# Fitting a minibinder to troponin C

The surface this binder covers on chicken troponin C is mostly helical, with methionines and other nonpolar residues lying among acidic ones. The binder is a helical miniprotein of 91 residues. All structures and binding outcomes here are computed predictions, not measurements.

Target sequence: ASMTDQQAEARAFLSEEMIAEFKAAFDMFDADGGGDISTKELGTVMRMLGQNPTKCELDAIICEVDEDGSGTIDFEEFLVMMVRQMKEDA

Starting binder: PEEEEEEEFEREMARGNREGRRLARRLFRRLARGPDDDDVLREIVREMRREVTSVPMAFFALFFFLARIARHLGASVARRFLAELEEAANQ

Predicted complex (target, then binder):
Amino acid sequence: ASMTDQQAEARAFLSEEMIAEFKAAFDMFDADGGGDISTKELGTVMRMLGQNPTKCELDAIICEVDEDGSGTIDFEEFLVMMVRQMKEDA
Amino acid sequence: PEEEEEEEFEREMARGNREGRRLARRLFRRLARGPDDDDVLREIVREMRREVTSVPMAFFALFFFLARIARHLGASVARRFLAELEEAANQ
């Protein structure tokens, strides 16, 4: 499907080394090792940046990248988002 | 009215994306010149906390910054940045 195609494209855009580095960054947010970034984990980091997000704001951010509606961001979705941002940075 | 607020949030997301990426790029260039310097890290943390003005901006600035650190400088530098960020938040 389209998400699977985007995930494959994202991995093809990146070297294995870059994928490993992105995994390391992703794991810094995945404090409990569950494989997903939750609204709670995102909120904690946003508060460290001096923001006071509402749950609605956190949900909206996750919804932007969460195509299956799980309420979390897995690593494959994270890669698609990061590649999208890298390509749009022209 | 709910639809209007969702449209406003999407505009906030787009602005946050652009401004966050610009901030992240600027701060990354400074860190890349001295990635082992703790004073630089603390200055960058302070500036990021000062410059982000919205939740979307904070999100894109942080993730793009961490991705560039991970890509070019390594995970240990990214961990040090997050440690300094946590320290600043606990002041």

Each candidate is compared with the parent sequence, meaning the best design so far. Residues belong to the binder unless marked as the target's.

## 1. Glu84→Gln

Glu84, in helix 4, makes no steady target contact. Does Glu84→Gln compromise recognition?

No, predicted recognition is unaffected, and the parent sequence stays. Glutamine makes no lasting contact either, so this charge probably matters little.

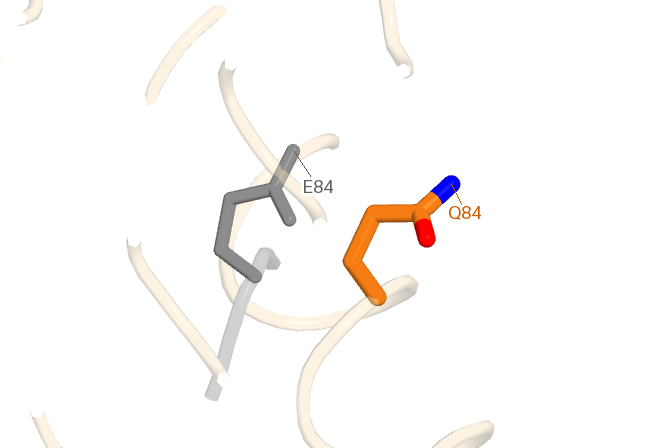
Glu84→Gln, with the old side chain gray and the new one orange; target residues, blue when shown, are too distant to appear. These views use one predicted model apiece and draw its polar contacts as dashes; a bond that most other predictions lack is treated as absent in the text.

## 2. Arg68→Tyr

Arg68, in helix 3, has no regular partner on the target. Does Arg68→Tyr weaken or strengthen binding?

Neither: modelled binding holds steady, and the edit is dropped. Tyrosine also finds no partner. Elsewhere, Arg18 forms a salt bridge with target Asp89 and Leu66 meets target Ala25, without evident benefit.

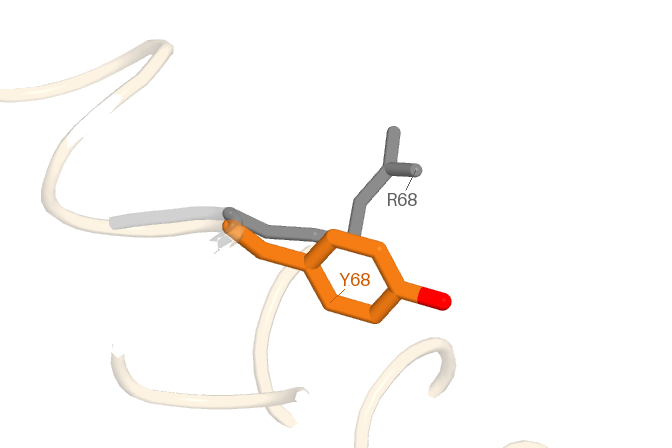
Arg68→Tyr, with the old binder overlaid on the new pose and no target residue near enough to draw.

## 3. Leu82→Val

Leu82, in helix 4, rests against target Met28. Is Leu82→Val affinity-enhancing, affinity-reducing or neutral?

It is predicted to be neutral, so leucine stays. Valine still reaches target Met28, which may be enough, although Leu62 loses contact with target Phe29.

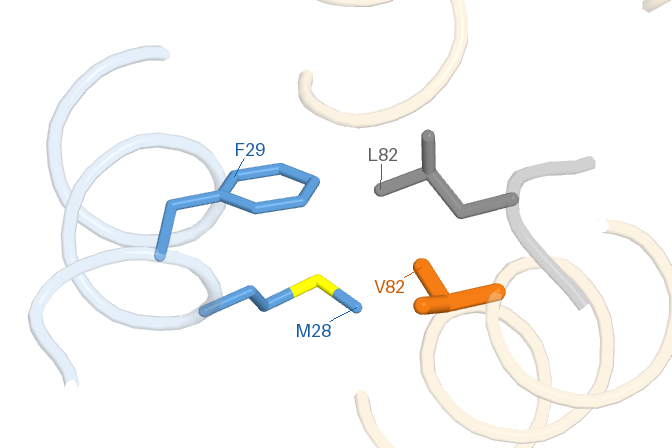
Leu82→Val beside target Met28 and Phe29.

## 4. Asn17→Lys, Phe64→Asp and Arg71→Pro

Asn17, in helix 1, grazes target Gln85. In helix 3, Phe64 brushes target Met82, Gln85 and Met86, while Arg71 skims target Met18, Glu21 and Met86. After Asn17→Lys, Phe64→Asp and Arg71→Pro, does binding go down?

No, predicted binding goes up, and this candidate becomes the parent sequence. Lys17 forms a salt bridge with target Glu64, Asp64 lies against target Gln85, and Pro71 nestles against target Met18 and Phe22. Arg21 adds a hydrogen bond to target Gln85 and a salt bridge to target Glu88. Charge pairing and closer nonpolar packing may both help, but no single edit can be credited.

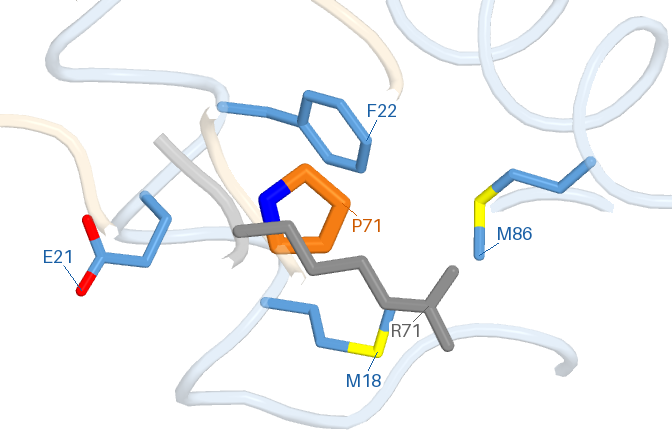
Arg71→Pro among target Met18, Glu21, Phe22 and Met86.

## 5. Val55→Pro

Val55 begins helix 3 and touches target Met46, Gln51, Pro53, Glu57 and Ile61. Is Val55→Pro favourable for binding?

It is neutral in the prediction and is not adopted here. Proline retains only target Pro53. It often suits the start of a helix, which might offset the lost packing.

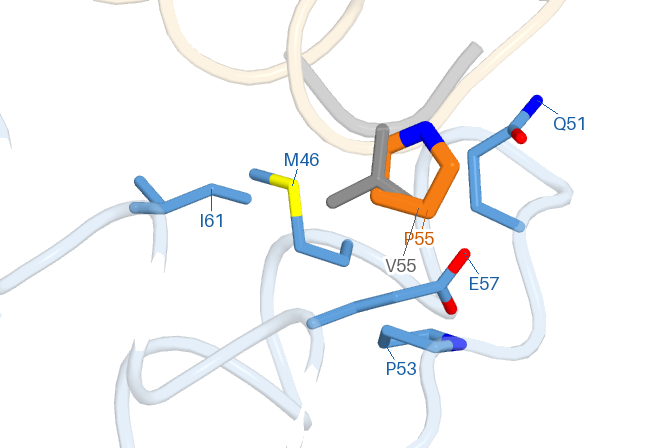
Val55→Pro with target Met46, Gln51, Pro53, Glu57 and Ile61.

## 6. Ala70→Ile

Ala70, in helix 3, sits against target Glu21 and Phe22. Would one expect Ala70→Ile to bind less well than the parent sequence?

No, better binding is expected, and the edit is carried forward. Isoleucine keeps both contacts and reaches target Ala25, although Leu62 loses target Phe29. The larger nonpolar side chain probably fills space that alanine leaves open.

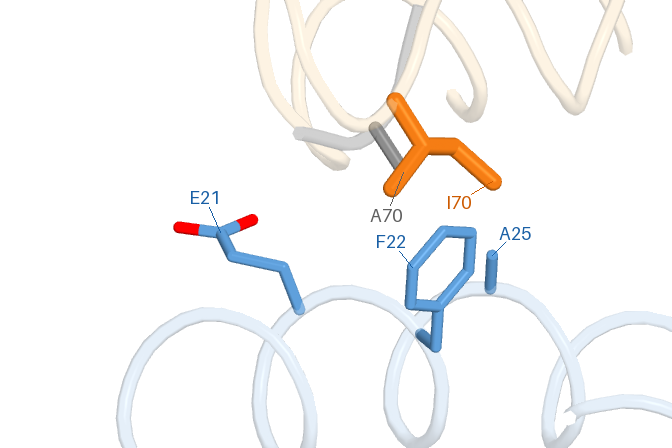
Ala70→Ile beside target Glu21, Phe22 and Ala25.

## 7. Leu85→Phe

Leu85, in helix 4, leans on target Met48 and Leu49. Does Leu85→Phe compromise recognition?

Yes, modelled recognition suffers, so leucine stays. Phenylalanine touches the same residues, but Leu62 loses target Val45. The bulky ring may disturb neighbouring packing.

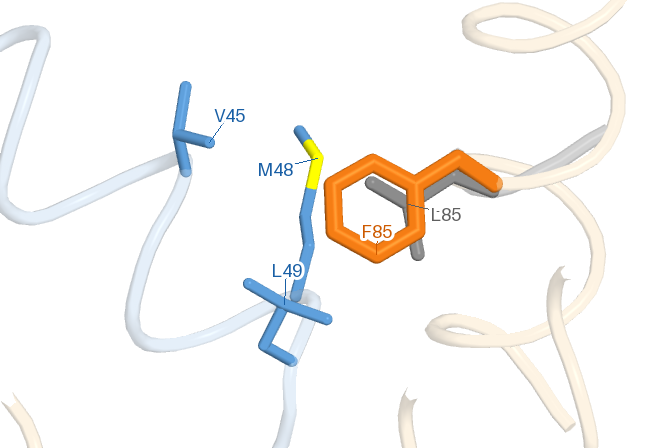
Leu85→Phe near target Val45, Met48 and Leu49.

## 8. Ser54→Leu

Ser54, in the loop before helix 3, lightly touches target Gln51. Does Ser54→Leu weaken or strengthen binding?

It greatly weakens predicted binding and is discarded. The candidate cannot be placed reliably on the target, so contacts offer no explanation. Serine often caps a helix's beginning, and losing such a cap is one possibility.

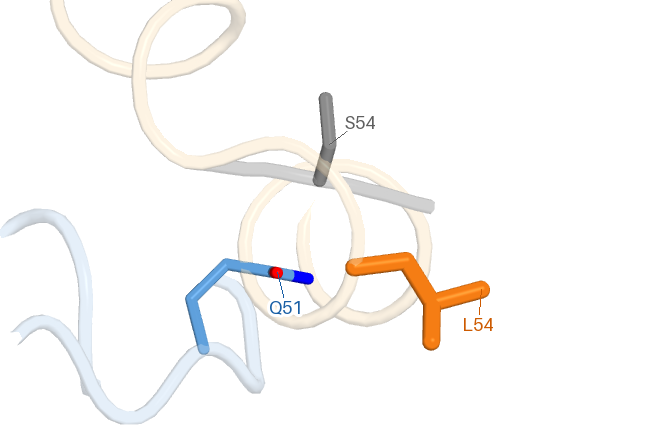
Ser54→Leu near target Gln51, with the candidate overlaid on the parent sequence's pose.

## 9. Phe59→Leu

Phe59, in helix 3, sits among target Leu42, Met46, Ile61, Val65, Ile73 and Met81. Does Phe59→Leu count as affinity-enhancing, affinity-reducing or neutral?

It is predicted to be strongly affinity-reducing, so phenylalanine stays. Leucine holds no steady contact, and Met13 loses target Ala60. This hydrophobic pocket apparently needs the ring's size and shape.

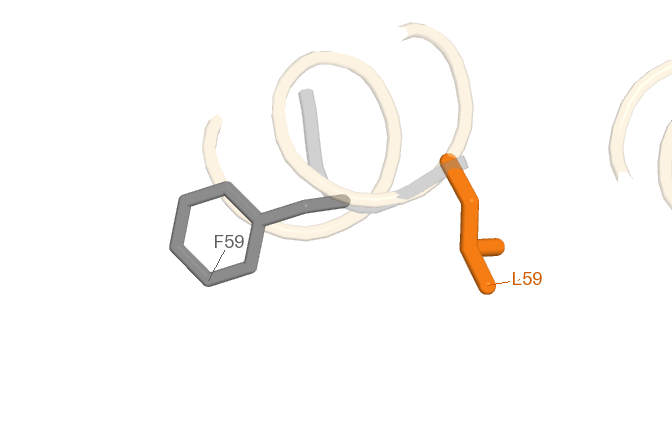
Phe59→Leu, with the old binder superimposed on the new pose and no target residue within drawing range.

## 10. Phe60→Tyr

Phe60, in helix 3, only brushes target Glu64. After Phe60→Tyr, does binding fall?

No, computed binding stays level, and the edit is set aside. Tyrosine makes the same faint contact, suggesting that its hydroxyl adds little. Met13 loses target Ala60.

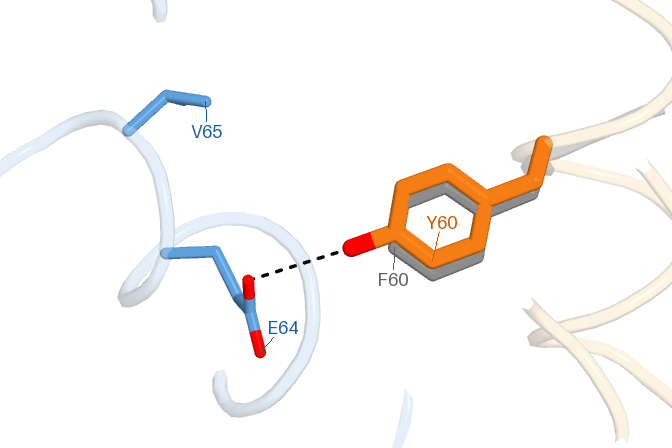
Phe60→Tyr near target Glu64 and Val65.

## 11. Arg49→Glu

Arg49, in helix 2, hydrogen-bonds to the backbone of target Met48 and lies against target Leu49. Is Arg49→Glu a favourable edit?

No, it is predicted to be highly unfavourable, and arginine stays. Glutamate keeps neither contact, and Asp64 loses target Gln85. Glutamate cannot donate that hydrogen bond, and the acidic target may also repel it.

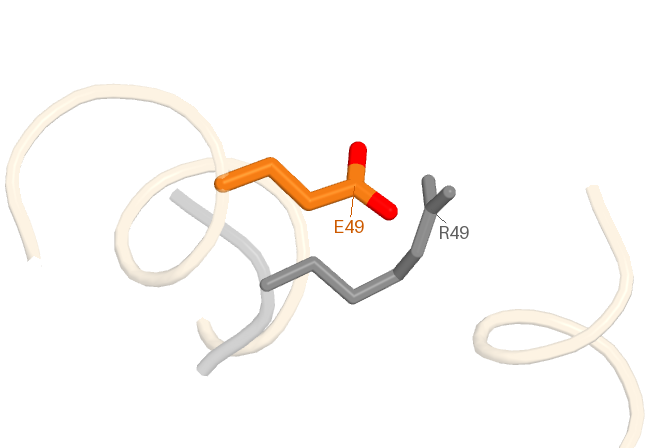
Arg49→Glu, with the old binder overlaid on the new pose and no target residue close enough to show.

## 12. Leu82→Met

Leu82 now touches both Met28 and Phe29 of the target. Would one anticipate weaker binding from Leu82→Met?

No, comparable binding is predicted, and the parent sequence stands. Methionine keeps both contacts, though Arg21 loses its hydrogen bond to target Gln85 and Leu62 loses target Val45. Together with the valine result, this suggests tolerance for different nonpolar shapes.

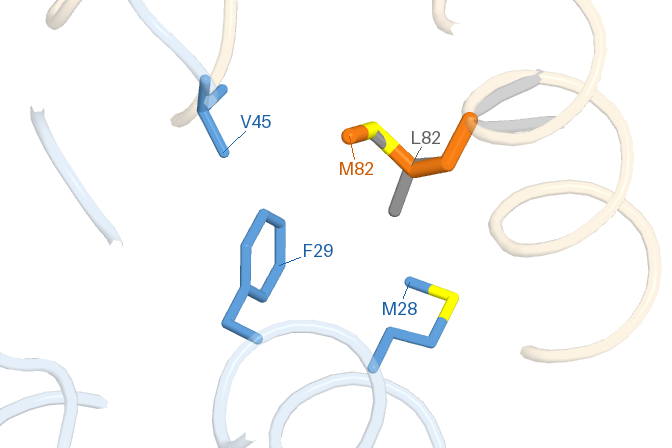
Leu82→Met with target Met28, Phe29 and Val45.

## 13. Val55→Pro

In the current parent sequence, Val55 touches target Met46, Gln51, Pro53 and Ile61. Does Val55→Pro compromise recognition here?

No, predicted recognition improves, and proline is carried forward. It contacts target Pro53 and Glu57. In helix 1, Phe9 gains target Ile61 and Glu64, and Lys17 gains target Gln85. Meanwhile, Met13 loses target Ala60 and Ile61, and Arg21 loses its hydrogen bond to target Gln85.

This edit is neutral in candidate 5, which differs only in lacking Ile70. Its benefit thus seems to depend on context, perhaps through a small shift in how the binder sits.

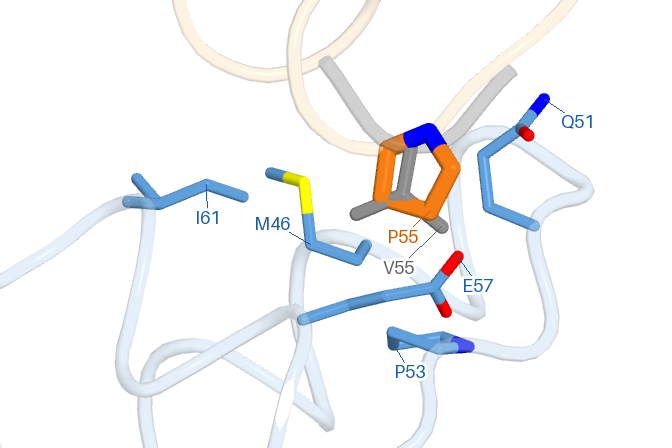
Val55→Pro among target Met46, Gln51, Pro53, Glu57 and Ile61.

## 14. Leu85→Ser

Leu85 still rests against target Met48 and Leu49. Does Leu85→Ser weaken or strengthen binding?

It weakens modelled binding and is dropped. Small, polar serine scarcely reaches either residue, and helix 1 exchanges several contacts. Since phenylalanine also fares worse, this site probably prefers a medium-sized nonpolar side chain.

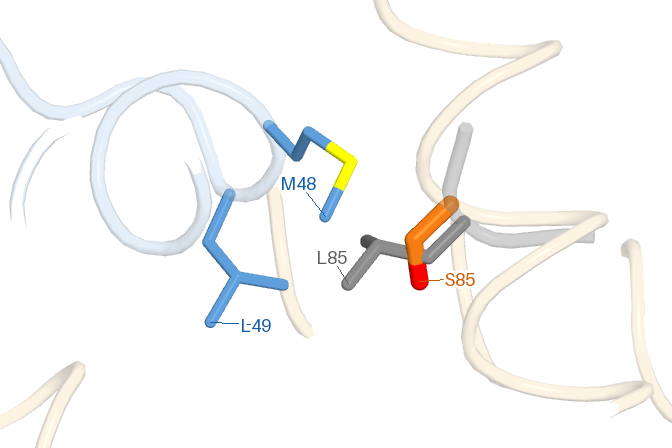
Leu85→Ser beside target Met48 and Leu49.

## 15. Phe9→Met, Phe60→Asp and Arg68→Ser

Phe9, in helix 1, touches target Ala60, Ile61 and Glu64, and Phe60 also meets that glutamate. Arg68 now hydrogen-bonds to the backbone of target Gln85 and forms a salt bridge with target Asp89. Together, are Phe9→Met, Phe60→Asp and Arg68→Ser affinity-enhancing, affinity-reducing or neutral?

They are predicted to be neutral and are not kept. Met9 preserves the old contacts, Asp60 has no steady partner, and Ser68 hydrogen-bonds to target Asp89. Lys17 loses target Gln85 and Glu88. These positions may be tolerant, or opposing effects may cancel.

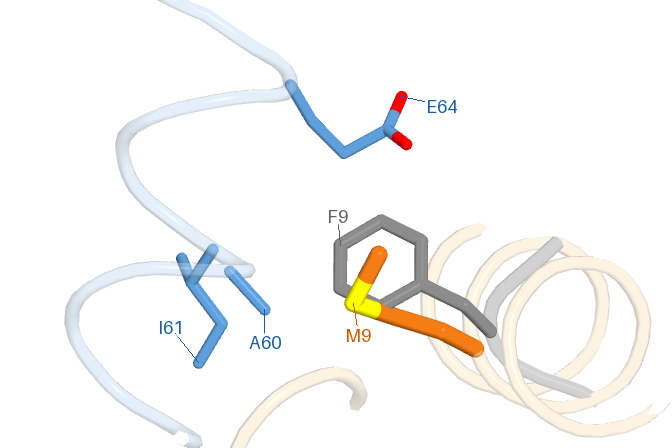
Phe9→Met beside target Ala60, Ile61 and Glu64.

## 16. Pro55→Glu, Leu66→Ile and Glu86→Gln

In helix 3, Pro55 touches target Pro53 and Glu57, and Leu66 meets target Phe29. Glu86, in helix 4, lies against target Met48. After Pro55→Glu, Leu66→Ile and Glu86→Gln, does binding go down?

Yes, predicted binding falls sharply, and the parent sequence stays. Glu55 keeps target Pro53 but brings negative charge close to target Glu57. Ile66 only grazes target Phe29, Gln86 retains target Met48, and helix 1 rearranges its contacts. Repulsion and looser packing are plausible causes, but the edits' effects cannot be separated.

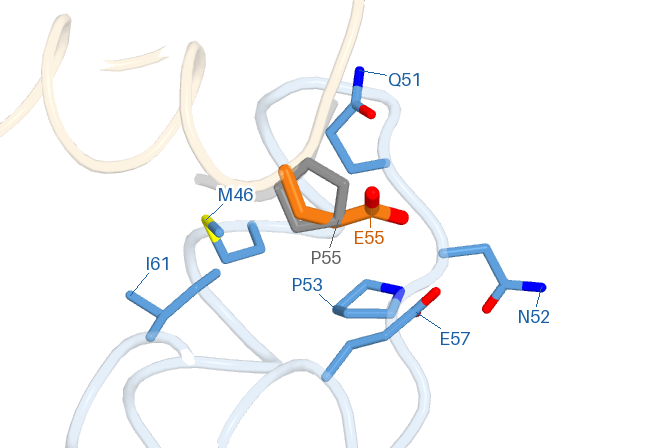
Pro55→Glu with nearby target residues, including Pro53 and Glu57.

## What the target wants from a binder

The best design is candidate 13, carrying Asn17→Lys, Val55→Pro, Phe64→Asp, Ala70→Ile and Arg71→Pro. It is predicted to bind far better than the starting binder.

Final binder: PEEEEEEEFEREMARGKREGRRLARRLFRRLARGPDDDDVLREIVREMRREVTSPPMAFFALFDFLARIIPHLGASVARRFLAELEEAANQ

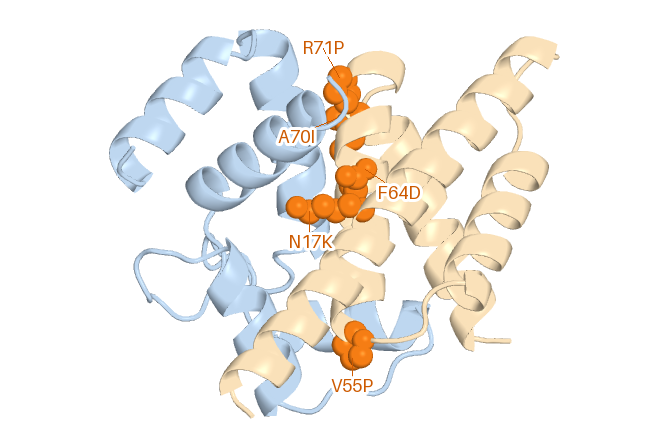
The final complex, with the target pale blue, the binder pale orange and side chains that differ from the start as orange spheres.

The predictions favour a hydrophobic face on helix 3, anchored by the ring of Phe59 and accompanied by Leu62, Phe63 and Leu66 around target Phe29. They prefer isoleucine to alanine at position 70 and, with that in place, proline at 55. On helix 4, leucine fits best of the residues tried at 85, whereas 82 also accepts valine or methionine.

Around this core, they favour a positively charged hydrogen-bond donor at Arg49 and the small, polar Ser54. Lys17, Asp64 and Pro71 are supported only as a group, while positions 60, 68 and 84 appear permissive.

They argue against leucine at 54 or 59, glutamate at 49, and phenylalanine or serine at 85. Negative charge beside target Glu57 also looks worth avoiding, although that edit is never tested alone.